# Side-chain replacements in a minibinder for a GH18 domain-containing protein

The target is a GH18 domain-containing protein from Lentisphaerota.

Target sequence: MEKDSRFWVWGYVLDQVPGQAFFVPGVTSCSLETGAEYLKCDSVFWMNPLHTQDAITEWQIERLQGFQRVVAGLTHIETNGPGLGGWRLEYYESAMKIARLSLKYKNLQGVIIDDFRAPTGPSRYMIDDELKQIYCDMKAINPALKLYLVYYHSAQHPDSLLSCRDYFDGITLWCWCSTDYFWNALYGDEIRILRENYPDKELIQGQFIHAYGDGDRPQPMEQLVNQCSKISAQLEGKKLDGWCALQTGWFSFQNHREQVEYVKNYWDWYRNTHTVLQEQD

Starting binder sequence: DSLVYVELFIFKGGGVTVTDMIITESELVELLEEKEELVSPDIKVFAEVHNIETKEDISVMMEMLEDGSISIFLIDPRTGEVTYLDSPSEVFQ

This is the structural model for those sequences.
């Protein structure tokens, strides 16, 4: 059975501390590796817990060895949780740490900068030369590593990354809003422009299982169904290279069961009917 | 009075609420004047604005400075260039 690496999950390797996953309440959260197994994903975005003192640790990487591609979130002091202090490495140093670890752990294949240049995030003032330094020095340690950026459809323009296009390998695409106007009227054109601007970059569409920005609730099913239709069309047309579900912490919650099962069944259907058996893949 | 697609973000503590809408530029100014009242040391208001007719994009940030005054500024989403405003009524000038 051939695995399909186009499908990703986003999440946190959990260690029983409440609230480690991005705004998921309680200790019943689903750990990243468990959620990835449930959706039969071979690719994961491994993000940093909010309420632990340890980020980018070997015990977490060891729990992720069952997956073909692990991409690790860079750290920053502003992403430390309450009461944790300033022990987290800054972006550059965390990238170098990940690069050194990737020489030992072969499935550790990249880094991701969350909320890249988002107006309230820690990278909001990152200039191109800083990104270049991270990218080039990381590649000097391990030239096989990829650098990914988080891009928000609503907060950024498709042209905004042109000046730094030489310093990243992929973009993960996110929309906070679940409404039909964006997905029906704007999405297709934005994906077309993104592919035209970045023809050589991996483009991965993110999808929220939990609508943090639309009522802080499970993604409304009508919106989820529409999003799946729109995303799968772009993947089939090869305008996208991947599809990511955010985030595994919700997979164990009864209120999100319908959303998770829909995506799981959709991805099972898609993989079974669009199997990639190409010689060149 | 042009129609705009707006995504309005309210950042509170470590959380965010996003609402989207299609309204006129005048209606957006009124909305931002209303939301300015929410701005506090713990709350920031950010709007991404897409003009449906011209396809032009702007971003608007409202946040409280250390001295308790409210800073309102435009961000060019292509370049990140900032233009400071005295009030939300200046967004479309």
């Amino acid at each position: 059975m051939e695995k399909d690496s186009r499908f990703w999950v986003w999440g946190y390797v959990l260690d029983q501390v409440p609230g480690q996953a991005f705004f998921v309440p309680g200790v019943t959260s689903c750990s990243l590796e468990t959620g990835a197994e449930y959706l039969k994903c071979d690719s994961v975005f491994w993000m940093n817990p909010l309420h632990t003192q340890d980020a980018i640790t070997e015990w977490q990487i060891e729990r992720l060895q069952g997956f073909q591609r692990v991409v690790a979130g860079l750290t920053h002091i502003e992403t430390n949780g309450p009461g944790l202090g300033g022990w987290r490495l800054e972006y550059y140093e965390s990238a170098m740490k990940i690069a050194r670890l990737s020489l030992k752990y072969k499935n550790l294949q990249g880094v991701i900068i969350d909320d890249f240049r988002a107006p309230t995030g820690p990278s909001r003032y990152m200039i191109d030369d800083e990104l270049k330094q991270i990218y080039c020095d990381m590649k000097a340690i391990n030239p096989a590593l990829k650098l990914y950026l988080v891009y928000y459809h609503s907060a950024q323009h498709p042209d905004s990354l042109l000046s730094c296009r030489d310093y990243f390998d992929g973009i993960t695409l996110w929309c906070w809003c679940s409404t039909d106007y964006f997905w029906n009227a704007l999405y297709g054109d934005e994906i077309r422009i993104l592919r035209e601007n970045y023809p050589d970059k991996e483009l991965i569409q993110g999808q929220f299982i939990h609508a943090y920005g639309d009522g802080d609730r499970p993604q409304p099913m009508e919106q989820l169904v529409n999003q799946c239709s729109k995303i799968s069309a772009q993947l089939e047309g090869k305008k996208l290279d991947g599809w990511c579900a955010l985030q595994t912490g919700w997979f164990s919650f009864q209120n999100h069961r319908e959303q998770v099962e829909y995506v799981k069944n959709y991805w099972d259907w898609y993989r079974n009917t669009h199997t990639v058996l190409q010689e060149q893949d | 009075d042009s129609l705009v697609y707006v995504e309005l973000f309210i950042f509170k503590g470590g959380g965010v609420t996003v609402t989207d809408m299609i309204i006129t530029e005048s209606e957006l100014v009124e909305l931002l004047e209303e939301k300015e009242e929410l701005v506090s040391p713990d709350i920031k208001v950010f709007a991404e604005v897409h003009n449906i007719e011209t396809k032009e994009d702007i971003s608007v940030m409202m946040e409280m400075l250390e001295d308790g005054s409210i800073s309102i500024f435009l961000i060019d989403p292509r370049t990140g260039e900032v233009t400071y405003l005295d009030s939300p009524s200046e967004v479309f000038q």

All structures here are predicted, and every change in binding is computed from them rather than measured.

## Round 1

The binder's Asp20 touches target Cys177 and hydrogen-bonds to Thr179, while its Val82 makes no lasting contact. What does D20E+V82I do?

Predicted affinity is lower, so the parent sequence, the best design so far, stays. No reliable bound structure emerges, and neither replacement can be singled out.

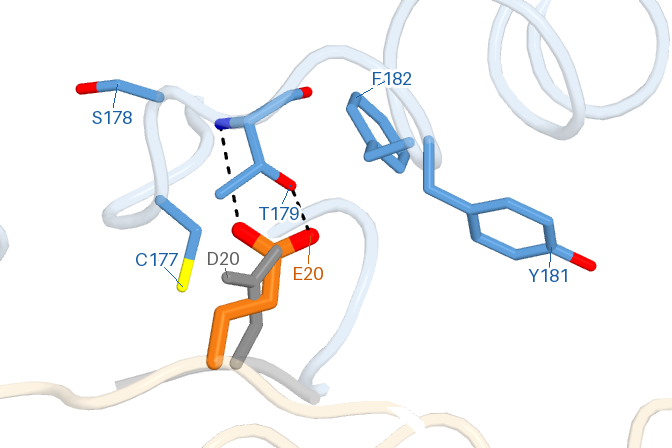
D20E near target Cys177, Thr179 and Tyr181, with the old side chain gray, the new one orange and target residues blue. These views use one predicted model apiece and draw its polar contacts as dashes; the text goes by what most predictions agree on, which may be fewer bonds.

## Round 2

Binder Ser59, on strand 4, has no stable partner on the target. How does S59R fare?

It is predicted to be very harmful and is dropped. Arginine may be hard to accommodate in these surroundings, but the modelled complex is too uncertain to show why.

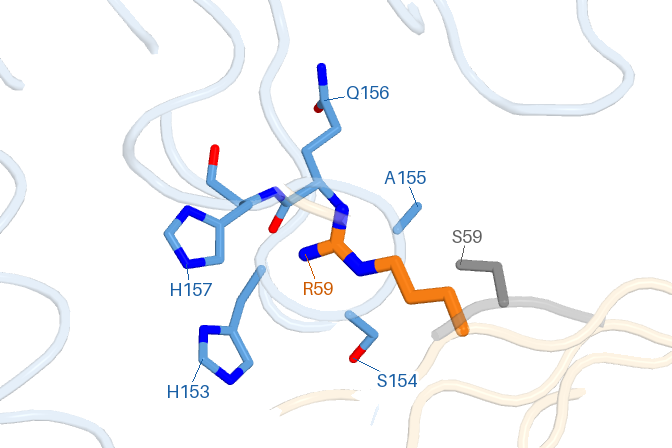
S59R beside target residues His153 to His157.

## Round 3

The binder's Phe11 rests against target Thr120, which its Lys44 only grazes. What follows from F11H+K44Y?

The pair is predicted to be harmless but is not adopted. His11 hydrogen-bonds to Thr120, both new rings reach target Leu84, and binder Met61 leaves target Pro119. Gains and losses may cancel.

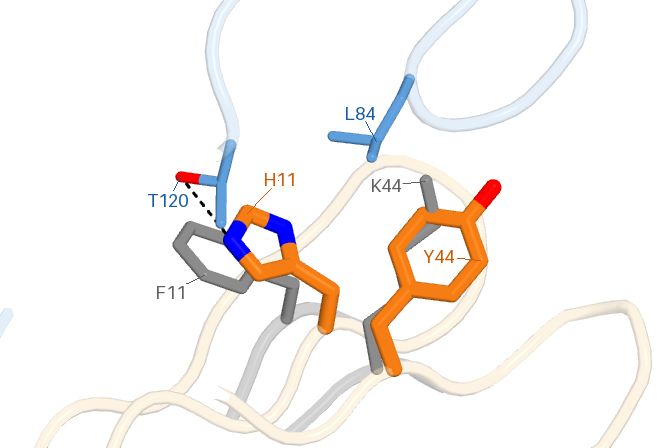
F11H+K44Y with target Leu84 and Thr120.

## Round 4

Binder Gly15, on strand 2, scarcely reaches target Phe23. Does G15R matter?

Predicted affinity is higher, and G15R enters the parent sequence. Arg15 lies against Phe23 and forms a salt bridge with target Asp216. Its long stem and charged tip probably suit this pairing of an aromatic ring and an acid.

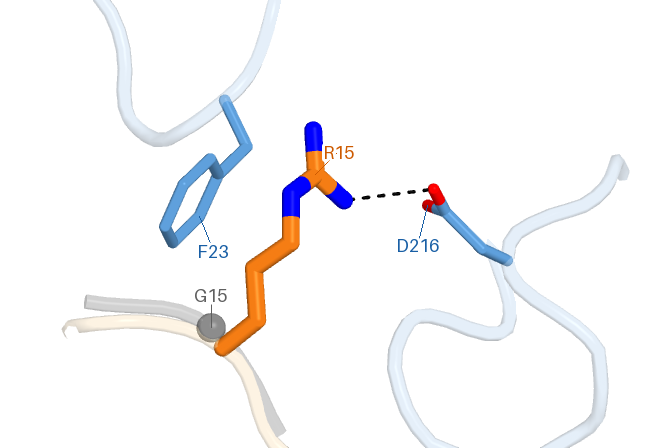
G15R with target Phe23 and Asp216.

## Round 5

The binder's Tyr5 and Ile22 both touch target Tyr181, and Tyr5 also meets target Leu186. What comes of Y5I+I22T?

Predicted affinity is much lower, and the pair is discarded. The binder cannot be placed reliably. Smaller side chains may cover this hydrophobic helical patch poorly, though their separate effects are unknown.

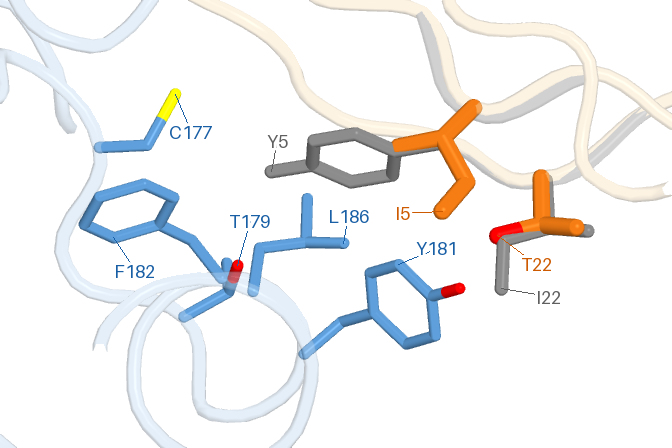
Y5I+I22T superimposed on the parent's pose, near target Tyr181, Phe182 and Leu186.

## Round 6

Binder Glu48, on strand 3, sits against target Ser154 and Ala155. How does E48S compare?

It is predicted to be very helpful and is carried forward. Ser48 still touches Ser154 and now hydrogen-bonds to its backbone. The likely benefit is relief from holding a long, charged side chain against an uncharged stretch of loop.

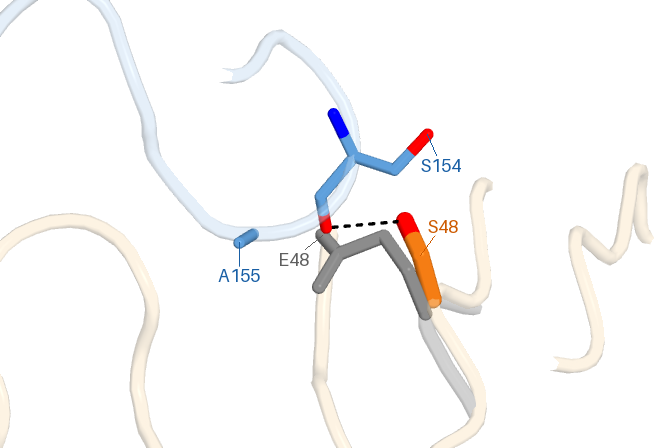
E48S with target Ser154 and Ala155.

## Round 7

Binder Thr17 just brushes target Gly213. What is the effect of T17N?

Predicted affinity is essentially unchanged, and threonine stays. Asn17 only skims target Gly213 and Gly215, so neither side chain seems to contribute much.

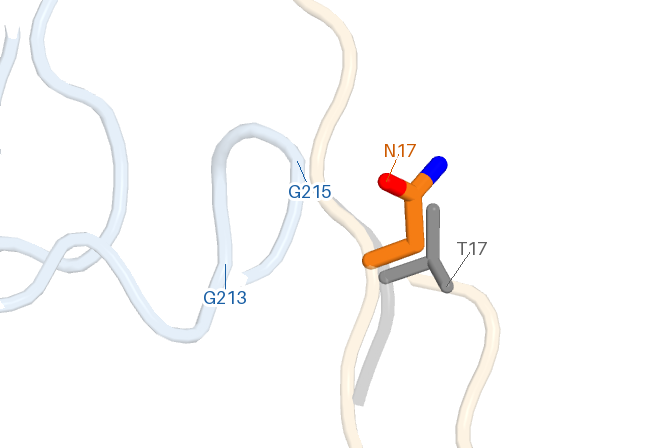
T17N with target Gly213 and Gly215.

## Round 8

Binder Phe46 spans target Pro119 and Ala155. What happens with F46I?

The replacement is predicted to be harmful and is left out. Ile46 keeps only the Pro119 contact, although binder Met61 gains one with target Arg124. A broad ring probably fills the space between the two loops better.

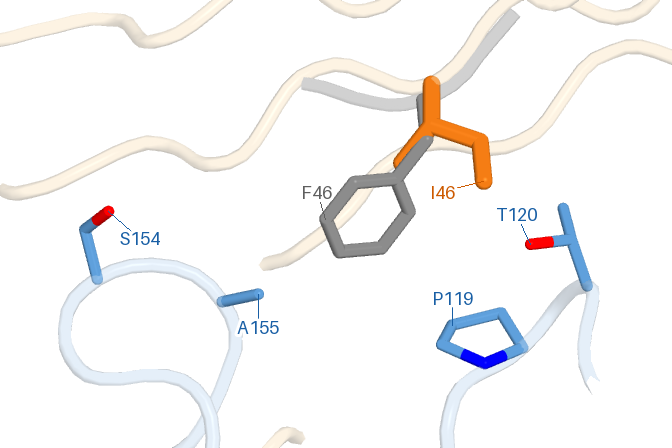
F46I with target Pro119, Thr120, Ser154 and Ala155.

## Round 9

Binder Asp20 still touches target Cys177 and hydrogen-bonds to Thr179. What does D20E do alone?

Predicted affinity is lower, so aspartate remains. Glu20 makes the same contacts, which leaves the loss unexplained. Holding a longer, more flexible side chain in place may cost more.

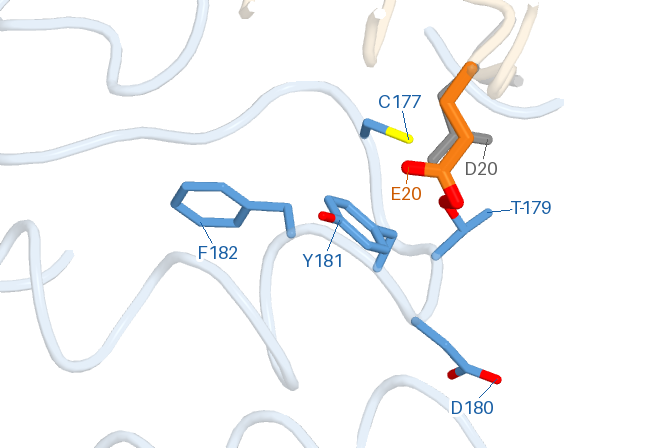
D20E with target Cys177, Thr179 and Asp180.

## Round 10

Binder Ser48 hydrogen-bonds to the backbone of target Ser154. Where does S48P lead?

It is predicted to be harmless, though the parent sequence keeps serine. Pro48 touches target Ser154 and Ala155 without that bond, suggesting that the gain in round 6 comes mostly from removing glutamate.

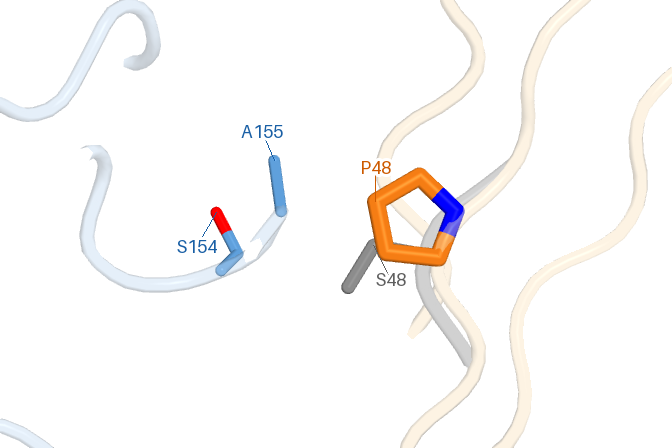
S48P with target Ser154 and Ala155.

## Round 11

Binder Ser59 now grazes target Ser154, and binder Phe73 hardly meets target Arg124. What should we expect of S59R+F73E?

Predicted affinity is higher, and both join the parent sequence. Arg59 hydrogen-bonds to the backbone of target His153, Ser154 and Gln156, while Glu73 forms a salt bridge with Arg124. Nearby, binder Glu7 loses its bond to Ser154, binder Phe46 shifts from target Ala155 to Ser154, and binder Lys44 no longer sits near the like-charged Arg124.

Why the contrast with round 2? The smaller Ser48 may leave room for arginine, but binder positions 15 and 73 also differ, so neither replacement earns sole credit.

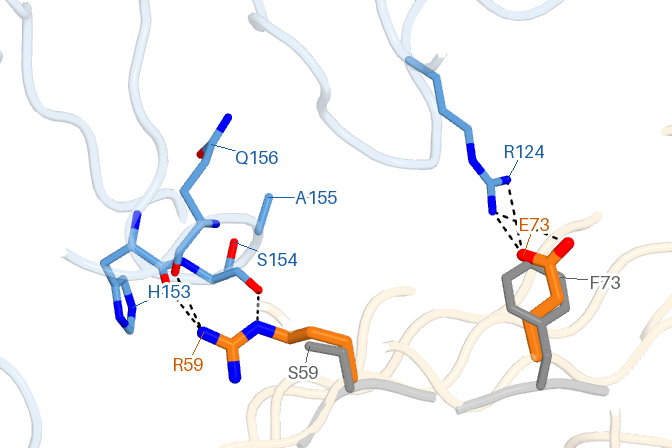
S59R+F73E with target Arg124, His153, Ser154 and Gln156.

## Round 12

Binder Tyr5 lies against target Tyr181 and Leu186. How does Y5K fare?

It is predicted to be very harmful and is rejected. No dependable pose results. Lysine presumably puts charge where the hydrophobic patch favors a ring, which is consistent with round 5.

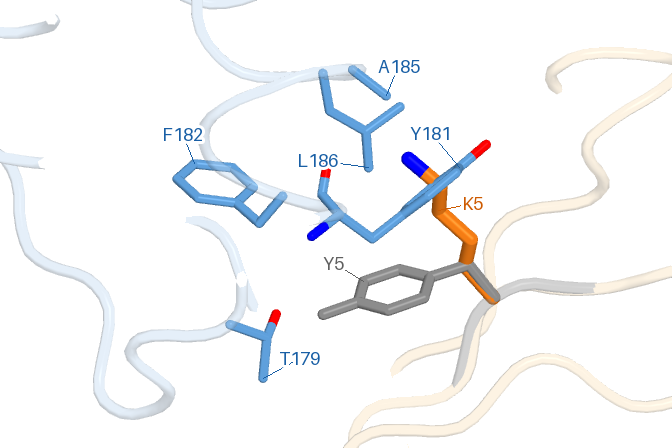
Y5K superimposed on the parent's pose, near target Tyr181, Phe182 and Leu186.

## Round 13

Arg78, in a binder loop, touches target His157 and forms a salt bridge with target Asp159. What does R78N change?

Predicted affinity is lower, and arginine is retained. Asn78 touches and hydrogen-bonds to His157, but this apparently cannot make up for the lost charge pair.

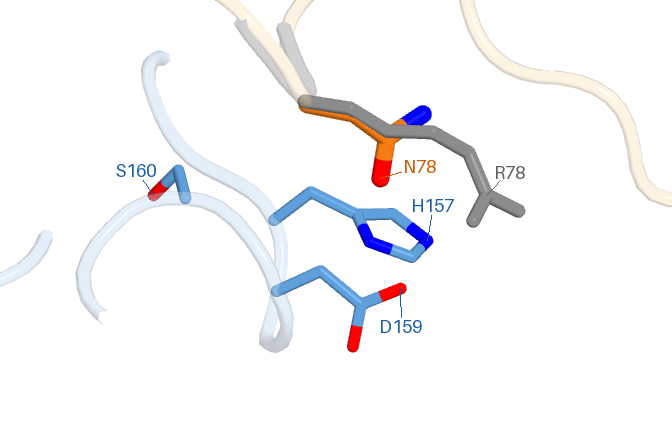
R78N with target His157, Asp159 and Ser160.

## Round 14

Binder Glu73 has a salt bridge with target Arg124. Does E73Q make a difference?

Predicted affinity is about the same, so glutamate stays. Gln73 hydrogen-bonds to Arg124, suggesting that a neutral polar partner is enough here.

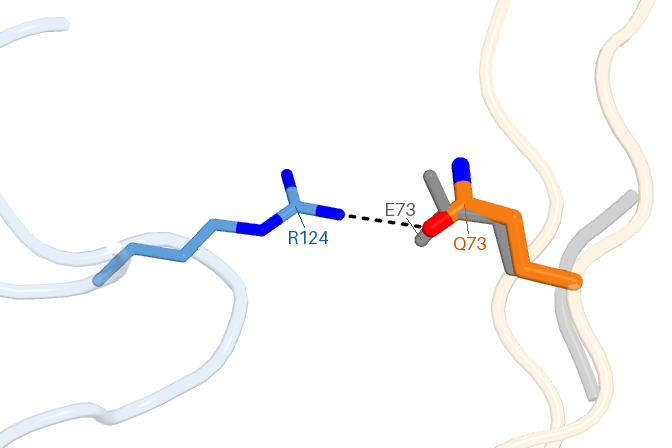
E73Q with target Arg124.

## Round 15

Pro77, in a binder loop, leans on target His157. What results from P77Y?

Predicted affinity is much lower, and proline is kept. Tyr77 still touches His157 and adds a hydrogen bond, so the contacts do not explain the drop. The loop may depend on proline's rigidity or compactness.

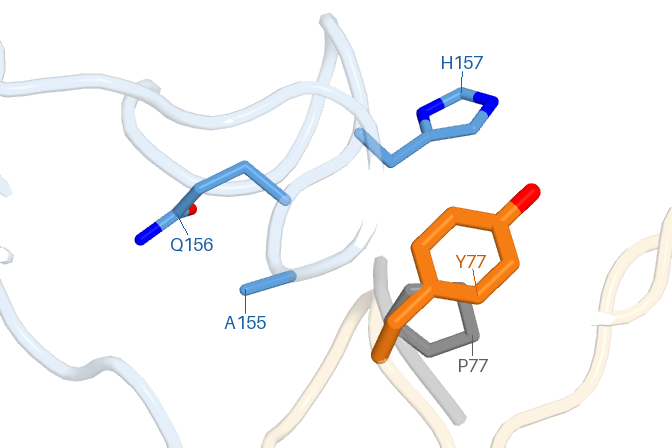
P77Y with target Ala155, Gln156 and His157.

## Round 16

Binder Glu7 hydrogen-bonds to target His153 and touches Cys177, while binder Glu73 pairs with target Arg124. How does E7Y+E73L compare?

The pair is predicted to be very harmful and is set aside. Tyr7 meets target Ser154 and Cys175 without the His153 bond. Leu73 makes no lasting contact, and binder Glu63 also loses its salt bridge to Arg124. Losing these polar links probably matters, but either replacement could dominate.

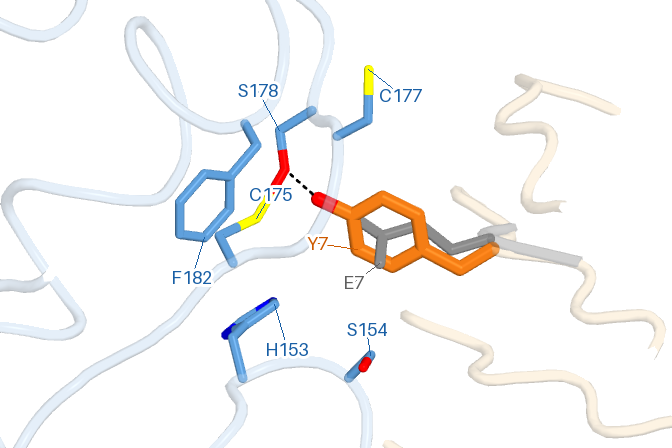
E7Y with target His153, Ser154, Cys175 and Cys177.

## Round 17

Ile52, in a binder loop, touches target Tyr181. What does I52W do?

It is predicted to be harmful, so isoleucine remains. Trp52 touches the same tyrosine and gains no partner. The contacts offer no clear cause, though its bulk may fit less well.

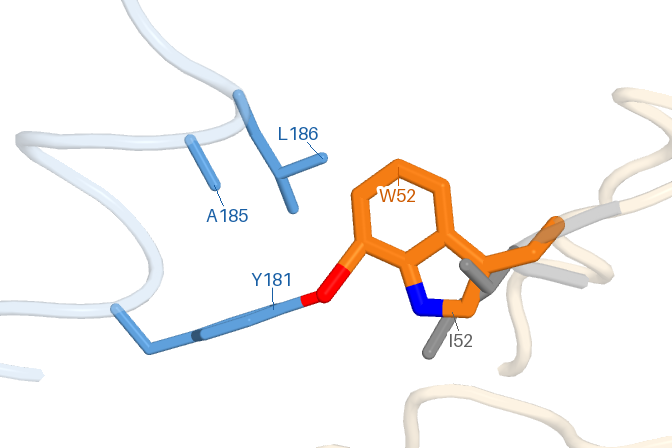
I52W with target Tyr181, Ala185 and Leu186.

## What the predictions favor

The best design carries G15R+E48S+S59R+F73E, and its predicted affinity is much higher than that of the start.

Final binder sequence: DSLVYVELFIFKGGRVTVTDMIITESELVELLEEKEELVSPDIKVFASVHNIETKEDIRVMMEMLEDGSISIELIDPRTGEVTYLDSPSEVFQ

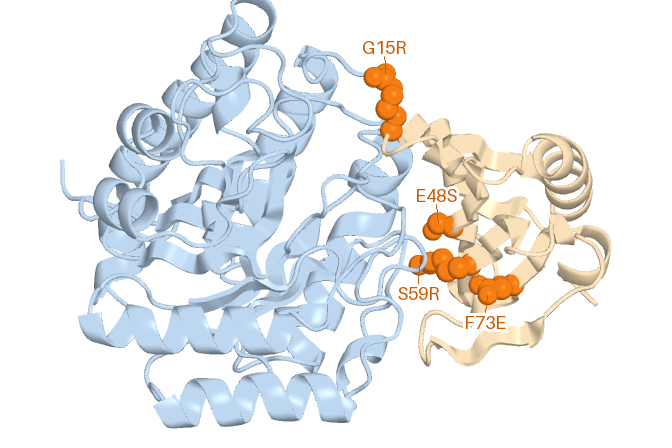
The final complex, with the target pale blue, the binder pale orange and side chains that differ from the start as orange spheres.

The predictions favor aromatic rings at binder position 5, against target Tyr181 and Leu186, and at 46, against target Pro119. Isoleucines at 22 and 52 complete the cover over Tyr181. Facing the target loop around Ser154, they favor a compact, uncharged serine or proline at 48. With Ser48 and Glu73 present, binder Arg59 can bond to that loop's backbone.

Elsewhere they favor binder arginines at 15 and 78 for target Asp216 and Asp159, a short aspartate at 20 for target Thr179, and proline at 77 for target His157. Glutamate or glutamine at 73 suits target Arg124. Binder positions 11, 17 and 44 tolerate the replacements tried.

The predictions argue against glutamate at 20 or 48, losing the rings at 5 or 46, large aromatics at 52 or 77, asparagine at 78, and exchanging both Glu7 and Glu73 for more hydrophobic residues. An added hydrogen bond does not by itself mean higher predicted affinity.